The site on this antirestriction protein from Enterobacterales posed a mixed chemical problem. Hydrophobic and aromatic side chains on its helices lay among arginines, polar loops and an acidic chain end, so an antibody Fv had to cover nonpolar surface while finding partners for nearby charges. All structures and changes in binding described here were calculated from modelled interfaces, and none was measured.

Target sequence: MNHTTTPVTASPVPDRQRLNFWPKHFGKIPQWMLLEPRAFAWMDRLCEAYRGEYWNYYALSNGGAFIAPDSEDKWAVFNKLNGNSAEMSSETAGISVCLLNWSHHACRTGSSAMSEHYYRLREFALSHPESSAIMHIID

Starting Fv: VH: EVQLQQSGAELARPGASVKLSCKASGYPSPFRRIQWVKQRPGQGLEWIGAINFSNGTTRYIQNFKGKATLTADKSSSTAYMQLSSLASEDSAVYYCARAFLGLVGPPFMYWGQGTSVTVSS VL: DIVMTQSPASLSMAIGEKVTIRCITSTDIKDDLNWYQQKPGEPPKLLISEGLFLYPGVPSRFSSSGYGTDFVFTIENMLSEDVADYYCLQAYEKPKTFGGGTKLEIK

Predicted starting complex, target first:
């Protein structure tokens, strides 16, 4: 018997709740305060045009979370680790950055909570309209 | 949990070919990429290349292009490395390894036990 | 390719002494350096992961510092169980490259 799972949805975090975002979603993960600056560092590594945009925060219906630049621009993204490039929206660039950042932090810390964040965001990414670009960049 | 089981030792003559295997088992997450590392006796580690199980894509360091050929059998979760035109400098232990979550970026977390290849006349 | 120059190639130390191993990279890799320990007949074991984090379960006498191109690996108070080969690895860009290794022995 096959059942359709409910699609994972993303909800913007309101400005008044931004202060709580990191401790709420990541507070049990070792060194979680490094997650945001390392996300910015990942974006800088992947995209030469990045100039430090404002970032929006998102909560996922499956308990995951991610951040993405607040921009309507398309980004030319290149991952030096695999040699893959893609053009993608700001939301998709944010998802890609966070998948890289979550997975590297999970490896670094051995945290199962961090690994779970990676899998939850990956679930969202697989159903995303730009899924092929995301999967190509993080490959 | 994640285990990489490599094939047994190989003894070969110069000019021959050998095919090494690396079987992945016991993983709870998608298993996508196997990387290979060479270590000559008493010497350091040298990255050879990687293969992605999902699409068969390979990458090699320049020194191993034409020497090593990486393939994979997705159905058996086994990666293979064929070494051709063997010479004495190919005598080494060859490791297969996997980064966290099978991604190329994170450091190698899981290593096979190594396969010794000895090339002698 | 990023060249990793590791020194010294070998080192003999007495128990209780401080061990220092250096890794120099040909280009800026930020802090994306890893350190591995390899005992005879065994595959390498991760000691320090990218960002110079001590990997969980590794004794606190191991550490690393540096940024950019110049990195140091340290063992405080060497023990006999630390006899091994040590390697740095950059994971900043493809291909991943190792240092030449340092053989650590008891004096």
């Amino acid at each position: 018997m096959n059942h359709t799972t409910t699609p994972v949805t993303a909800s913007p975090v309101p400005d008044r709740q931004r202060l709580n975002f990191w401790p709420k979603h990541f507070g049990k993960i070792p060194q979680w305060m490094l997650l945001e600056p390392r996300a910015f560092a990942w974006m800088d590594r992947l995209c030469e045009a990045y100039r430090g945009e404002y970032w929006n925060y998102y909560a996922l219906s499956n308990g995951g979370a991610f951040i993405a630049p607040d921009s309507e621009d398309k980004w030319a993204v290149f991952n030096k680790l695999n040699g893959n490039s893609a053009e993608m929206s700001s939301e998709t660039a944010g998802i890609s950055v966070c998948l890289l950042n979550w997975s590297h932090h999970a490896c670094r810390t051995g945290s199962s909570a961090m690994s779970e964040h990676y899998y939850r965001l990956r679930e969202f990414a697989l159903s995303h309209p730009e899924s092929s670009a995301i999967m190509h960049i993080i490959d | 949990e994640v285990q990489l089981q490599q094939s047994g030792a190989e003894l070969a003559r110069p000019g021959a070919s050998v095919k090494l295997s690396c079987k992945a088992s016991g993983y709870p997450s998608p298993f996508r990429r196997i990387q290979w590392v060479k270590q000559r006796p008493g010497q350091g580690l040298e990255w050879i290349g990687a293969i992605n199980f999902s699409n068969g894509t390979t990458r090699y360091i320049q020194n191993f292009k034409g020497k090593a050929t990486l393939t994979a059998d997705k159905s058996s979760s086994t990666a293979y490395m064929q070494l051709s035109s063997l010479a004495s400098e190919d005598s080494a232990v060859y490791y297969c390894a996997r980064a966290f979550l099978g991604l190329v970026g994170p450091p190698f977390m899981y290593w096979g036990q190594g396969t010794s290849v000895t090339v002698s006349s | 390719d990023i060249v990793m120059t590791q020194s010294p190639a070998s080192l003999s130390m007495a128990i209780g002494e401080k061990v220092t191993i250096r890794c120099i990279t040909s280009t800026d890799i930020k802090d994306d350096l890893n350190w591995y320990q390899q005992k005879p007949g065994e595959p390498p074991k991760l000691l320090i992961s990218e960002g110079l984090f001590l990997y969980p379960g590794v004794p606190s006498r191991f550490s690393s510092s540096g940024y950019g191109t110049d990195f140091v690996f340290t063992i405080e108070n060497m023990l006999s169980e630390d006899v091994a080969d040590y390697y740095c690895l950059q994971a900043y860009e493809k291909p991943k490259t190792f240092g030449g290794g340092t053989k650590l022995e008891i004096k």

Binder residues are marked HC (heavy chain) or LC (light chain), unmarked residues belong to the target, and numbering is sequential along each chain. At the start, CDR-H3 lay against the helical surface around S103, H104, C107 and Y118. HC R33 and HC N52 engaged D139, and HC R59 bonded to the backbone of N82. LC D31, LC D32 and LC E50 formed salt bridges with R38, R45 and R108, respectively.

The first trial combined HC P30V, HC L101A, LC S49H and LC F53Y, and predicted binding was weaker. HC V30 lost the proline's contact with Y119, while HC A101 kept Y118 but no longer reached S103 or Y119. Framework residue LC H49 added H104 and C107 to its contact with R108, and LC Y53 preserved the phenylalanine's contacts with Q31, L34 and R108. Reduced coverage of the helical surface may have outweighed the additions, and the starting design was kept.

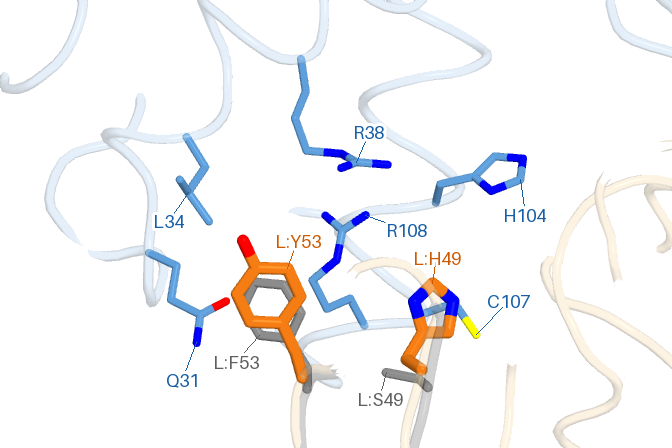
LC F53Y and LC S49H are shown near Q31, L34, H104 and R108, with old side chains gray, new ones orange and target residues blue. Each close-up shows one of several predicted models, with close polar atoms joined by dashes; a bond that most other predictions lack is treated as absent in the text.

With HC N52L, HC L103P, LC E50K and LC G51F, the Fv ranked far lower and had no reliably modelled pose. HC L52 could not replace the asparagine's hydrogen bond to D139. In CDR-L2, lysine reversed the charge of a glutamate that had bonded to H104 and paired with R108. Either loss was a plausible cause, although the effects of the other two mutations could not be separated out.

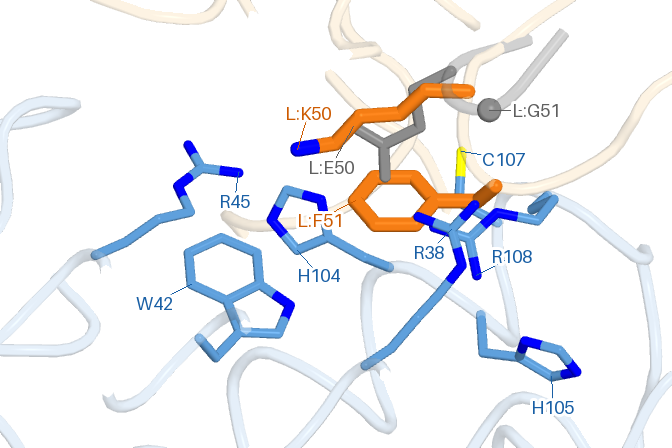
LC E50K and LC G51F are superimposed on the earlier pose near R38, H104 and R108.

HC F100G together with LC F53R was predicted to diminish binding sharply, and the model could not place the Fv with confidence. Glycine removed the CDR-H3 ring that had covered A106 and C107, while arginine replaced a ring resting on Q31, L34 and R108. Lost nonpolar contact and repulsion from R108 may both have contributed.

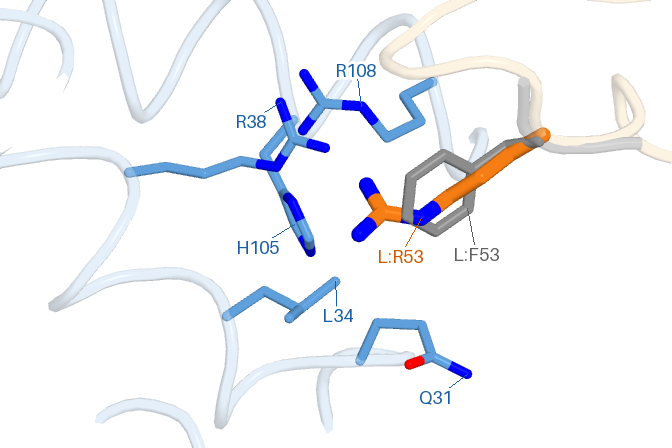
LC F53R is superimposed on the earlier pose near Q31, L34 and R108.

A trial confined to CDR-L2, comprising LC G51D, LC F53Y and LC Y55G, underperformed badly in silico and gave no dependable pose. LC G51 had only grazed R38, and LC Y55 had only grazed C107 and R108. Since tyrosine at LC 53 had kept its contacts earlier, the other mutations may have disturbed the loop's shape, but the contacts did not explain the drop.

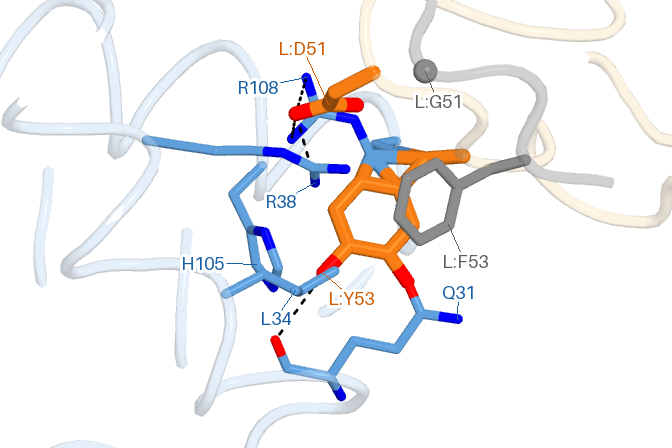
LC F53Y and LC G51D are shown near Q31, L34, R38 and R108.

The variant bearing HC R33S, LC S49R, LC G51R and LC Y55S was expected to be a much weaker binder, and its placement was uncertain. It gave up the HC R33 salt bridge to D139 and put arginines at positions that had faced R108 and R38. Repulsion between like charges was one possible explanation.

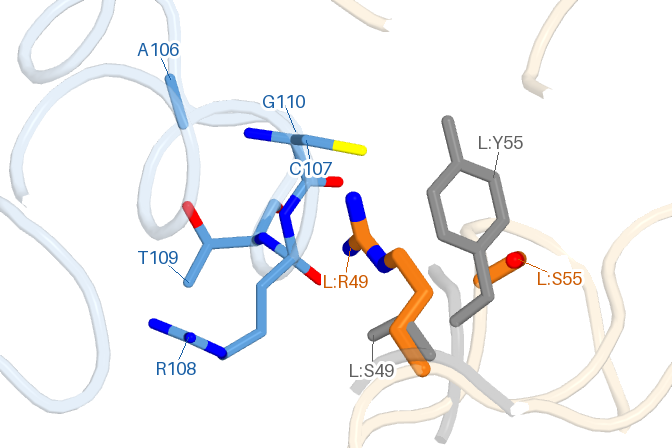
LC S49R and LC Y55S are superimposed on the earlier pose near C107, R108 and T109.

LC D32Q with LC P56R left predicted binding essentially unchanged. In CDR-L1, the salt bridge to R45 became a hydrogen bond with some packing, and the contact at LC 56 shifted from T109 to G110. These exchanges appeared roughly even, and the starting design remained the best so far.

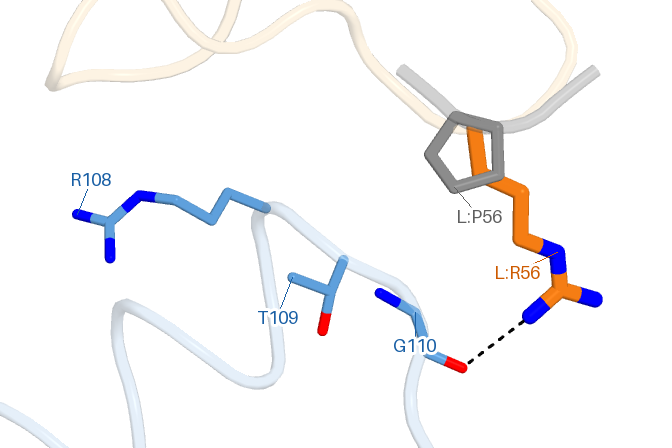
LC P56R is shown beside R108, T109 and G110.

HC G102P, HC V104P, LC K30E and LC K94Y together outperformed the starting design in silico. LC K30 had made no steady contact, whereas the glutamate formed a salt bridge with R45. HC P104 settled against D139, which the valine had only brushed, and HC P102 came lightly against Y119. LC Y94 kept the backbone hydrogen bond to K80 and the contact with L81 but lost N82. Better charge pairing and a stiffer CDR-H3 may both have helped, and all four mutations were carried forward.

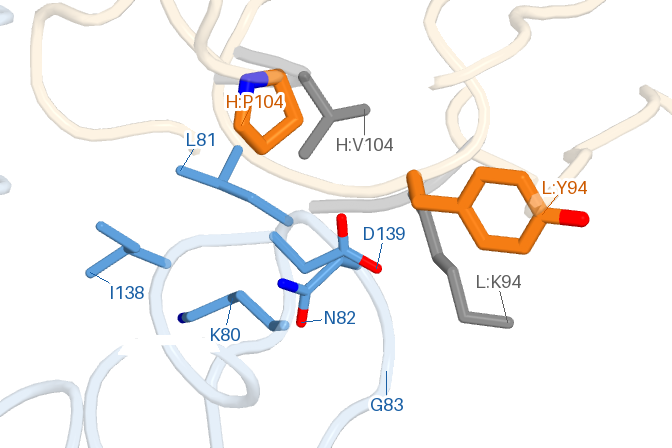
LC K94Y and HC V104P are shown near K80, L81, N82 and D139.

On that background, HC R33K, HC P104F and HC G105R ranked far lower, with no trustworthy pose. The arginine at HC 33 had bonded to both the backbone and the charge of D139, an arrangement that lysine might not reproduce. The other mutations put large side chains into CDR-H3 beside D139, L81 and H104, where there may have been little room.

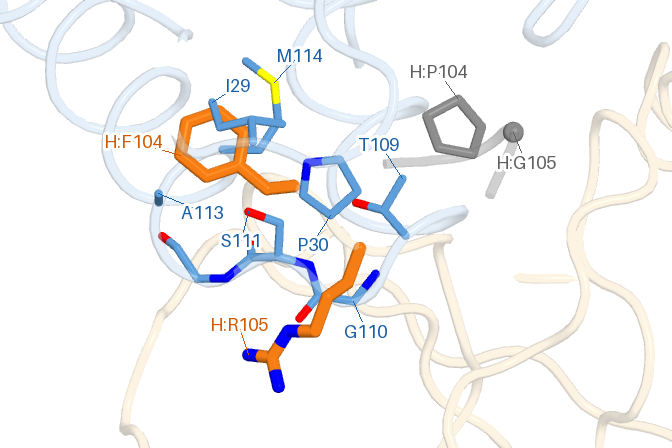
HC P104F and HC G105R are superimposed on the earlier pose, with I29, P30 and T109 through M114 drawn.

Predicted binding was stronger with HC R32F, HC S54D and HC L103T. HC D54, at a CDR-H2 position previously without steady contact, formed a salt bridge with R122. HC T103 kept the leucine's contacts with S103 and Y118, reached L100 and hydrogen-bonded to S103, suggesting that a small hydroxyl-bearing side chain suited this partly polar spot. HC 32 had no lasting contact before or after. This variant became the best design so far.

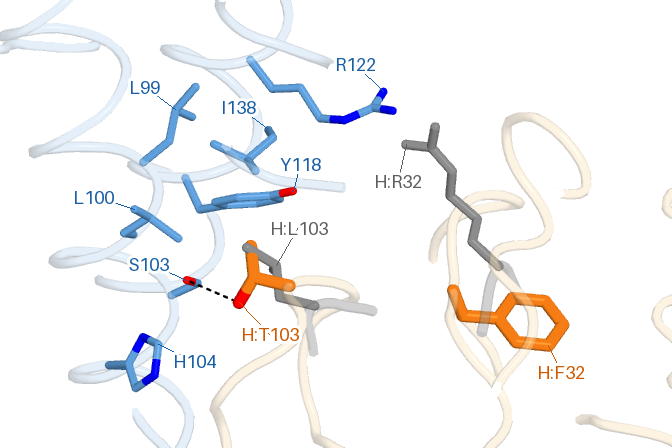
HC L103T and HC R32F are shown with L100, S103, Y118 and R122.

HC L101M and LC E93D ranked about level with that design and were not retained. Methionine added A106 and C107 to the leucine's contacts, but the shorter LC D93 only skimmed K80, and HC R33 lost its salt bridge to D139. The gains and losses may have cancelled.

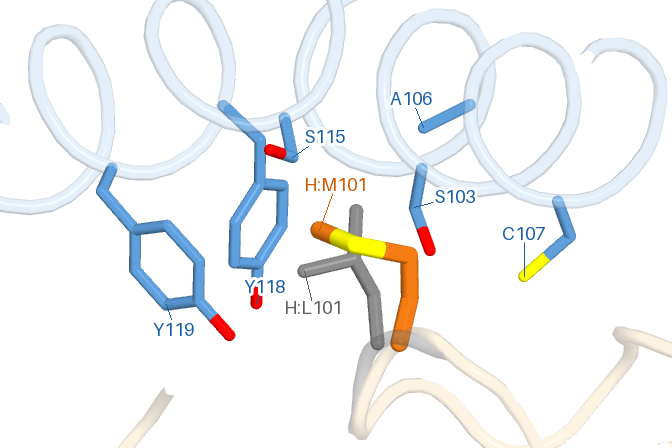
HC L101M is shown near S103, A106, C107, S115, Y118 and Y119.

The combination of HC F31Y, HC L101F, HC G105A and LC P56K was predicted to diminish binding greatly. HC Y31 added L126 to its contact with R122, HC F101 reached the same residues as methionine had, and HC A105 pressed on L81, while LC K56 largely withdrew from T109. Elsewhere, the HC T103 hydrogen bond to S103 and a salt bridge from HC R59 to D139 disappeared. The added bulk may have displaced these polar interactions.

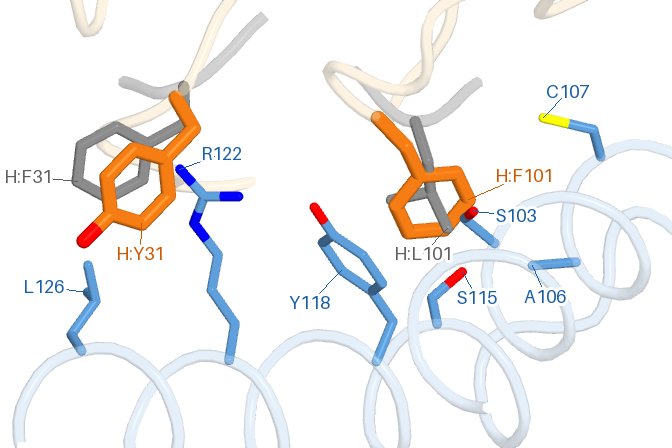
HC L101F and HC F31Y are shown near S103, C107, Y118, R122 and L126.

HC P106L, tested alone, was predicted to boost binding. Leucine contacted H104 and C107 as proline had, but nearby HC P104 gained contacts with L100 and I138 and a backbone hydrogen bond to H104. Replacing the proline probably let CDR-H3 seat more closely, offsetting the loss of hydrogen bonds from HC R33 to D139 and from HC R59 to N84. The mutation was kept.

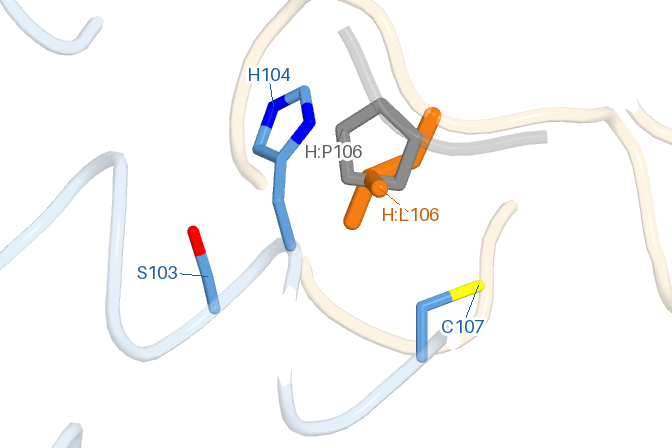
HC P106L is shown beside S103, H104 and C107.

Adding HC R33N and LC A91V gave a design that ranked higher and became the best so far. Asparagine replaced the salt bridge to D139 with a hydrogen bond, while LC 91 remained at the margin of L81. HC R59 regained its bond to N84, and HC P102 gained a backbone hydrogen bond to Y118 and firmer contact with Y119, although the HC D54 salt bridge was lost. A compact amide at HC 33 may have allowed a closer fit while still satisfying D139.

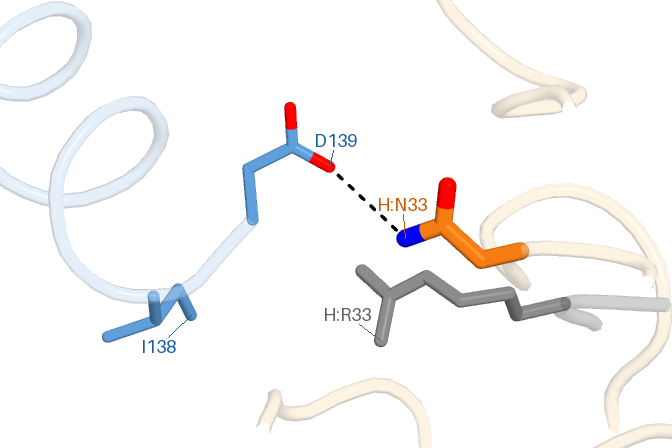
HC R33N is shown beside I138 and D139.

HC N33I, HC R59Q and HC P104R severely underperformed in silico, leaving the pose unresolved. Isoleucine could not hydrogen-bond to D139, glutamine may have been too short to reach N82 and N84, and arginine replaced a proline nestled among L81, L100, I138 and D139. Any of these could have accounted for the decline, and none was retained.

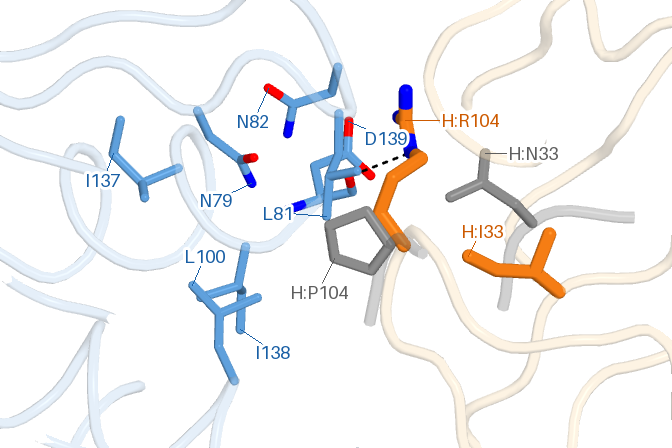
HC P104R and HC N33I are shown near L81, L100, I138 and D139.

The best design overall carried HC R32F, R33N, S54D, G102P, L103T, V104P and P106L, with LC K30E, A91V and K94Y. It was expected to be a much stronger binder than the starting Fv, and its interface was modelled with confidence.

Final Fv: VH: EVQLQQSGAELARPGASVKLSCKASGYPSPFFNIQWVKQRPGQGLEWIGAINFDNGTTRYIQNFKGKATLTADKSSSTAYMQLSSLASEDSAVYYCARAFLPTPGLPFMYWGQGTSVTVSS VL: DIVMTQSPASLSMAIGEKVTIRCITSTDIEDDLNWYQQKPGEPPKLLISEGLFLYPGVPSRFSSSGYGTDFVFTIENMLSEDVADYYCLQVYEYPKTFGGGTKLEIK

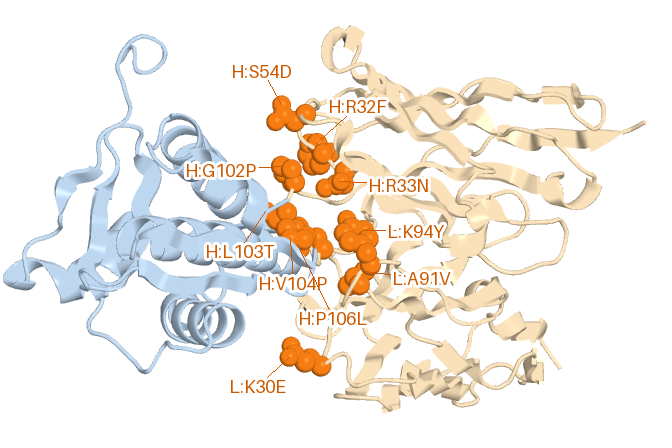
The whole final complex is shown with the target pale blue, the binder pale orange and the side chains that differ from the start as orange spheres.

For this target, the predictions favored a closely fitted, largely hydrophobic CDR-H3: phenylalanine at HC 100 over A106 and C107, leucine or methionine at HC 101 against Y118 and Y119, prolines at HC 102 and 104, a hydroxyl at HC 103 for S103, and leucine at HC 106 against H104 and C107. Around it, they favored amides at HC 33 and 52 for D139, arginine at HC 59 for N82 and N84, an acid at LC 30 for R45, and an aromatic ring at LC 53 against R108. Features to avoid were positive charge facing R108, large side chains at HC 104 and 105, replacement of LC G51, and loss of hydrogen-bonding partners for D139. Only HC P106L was tested alone, so the other preferences remained inferences from combined mutations.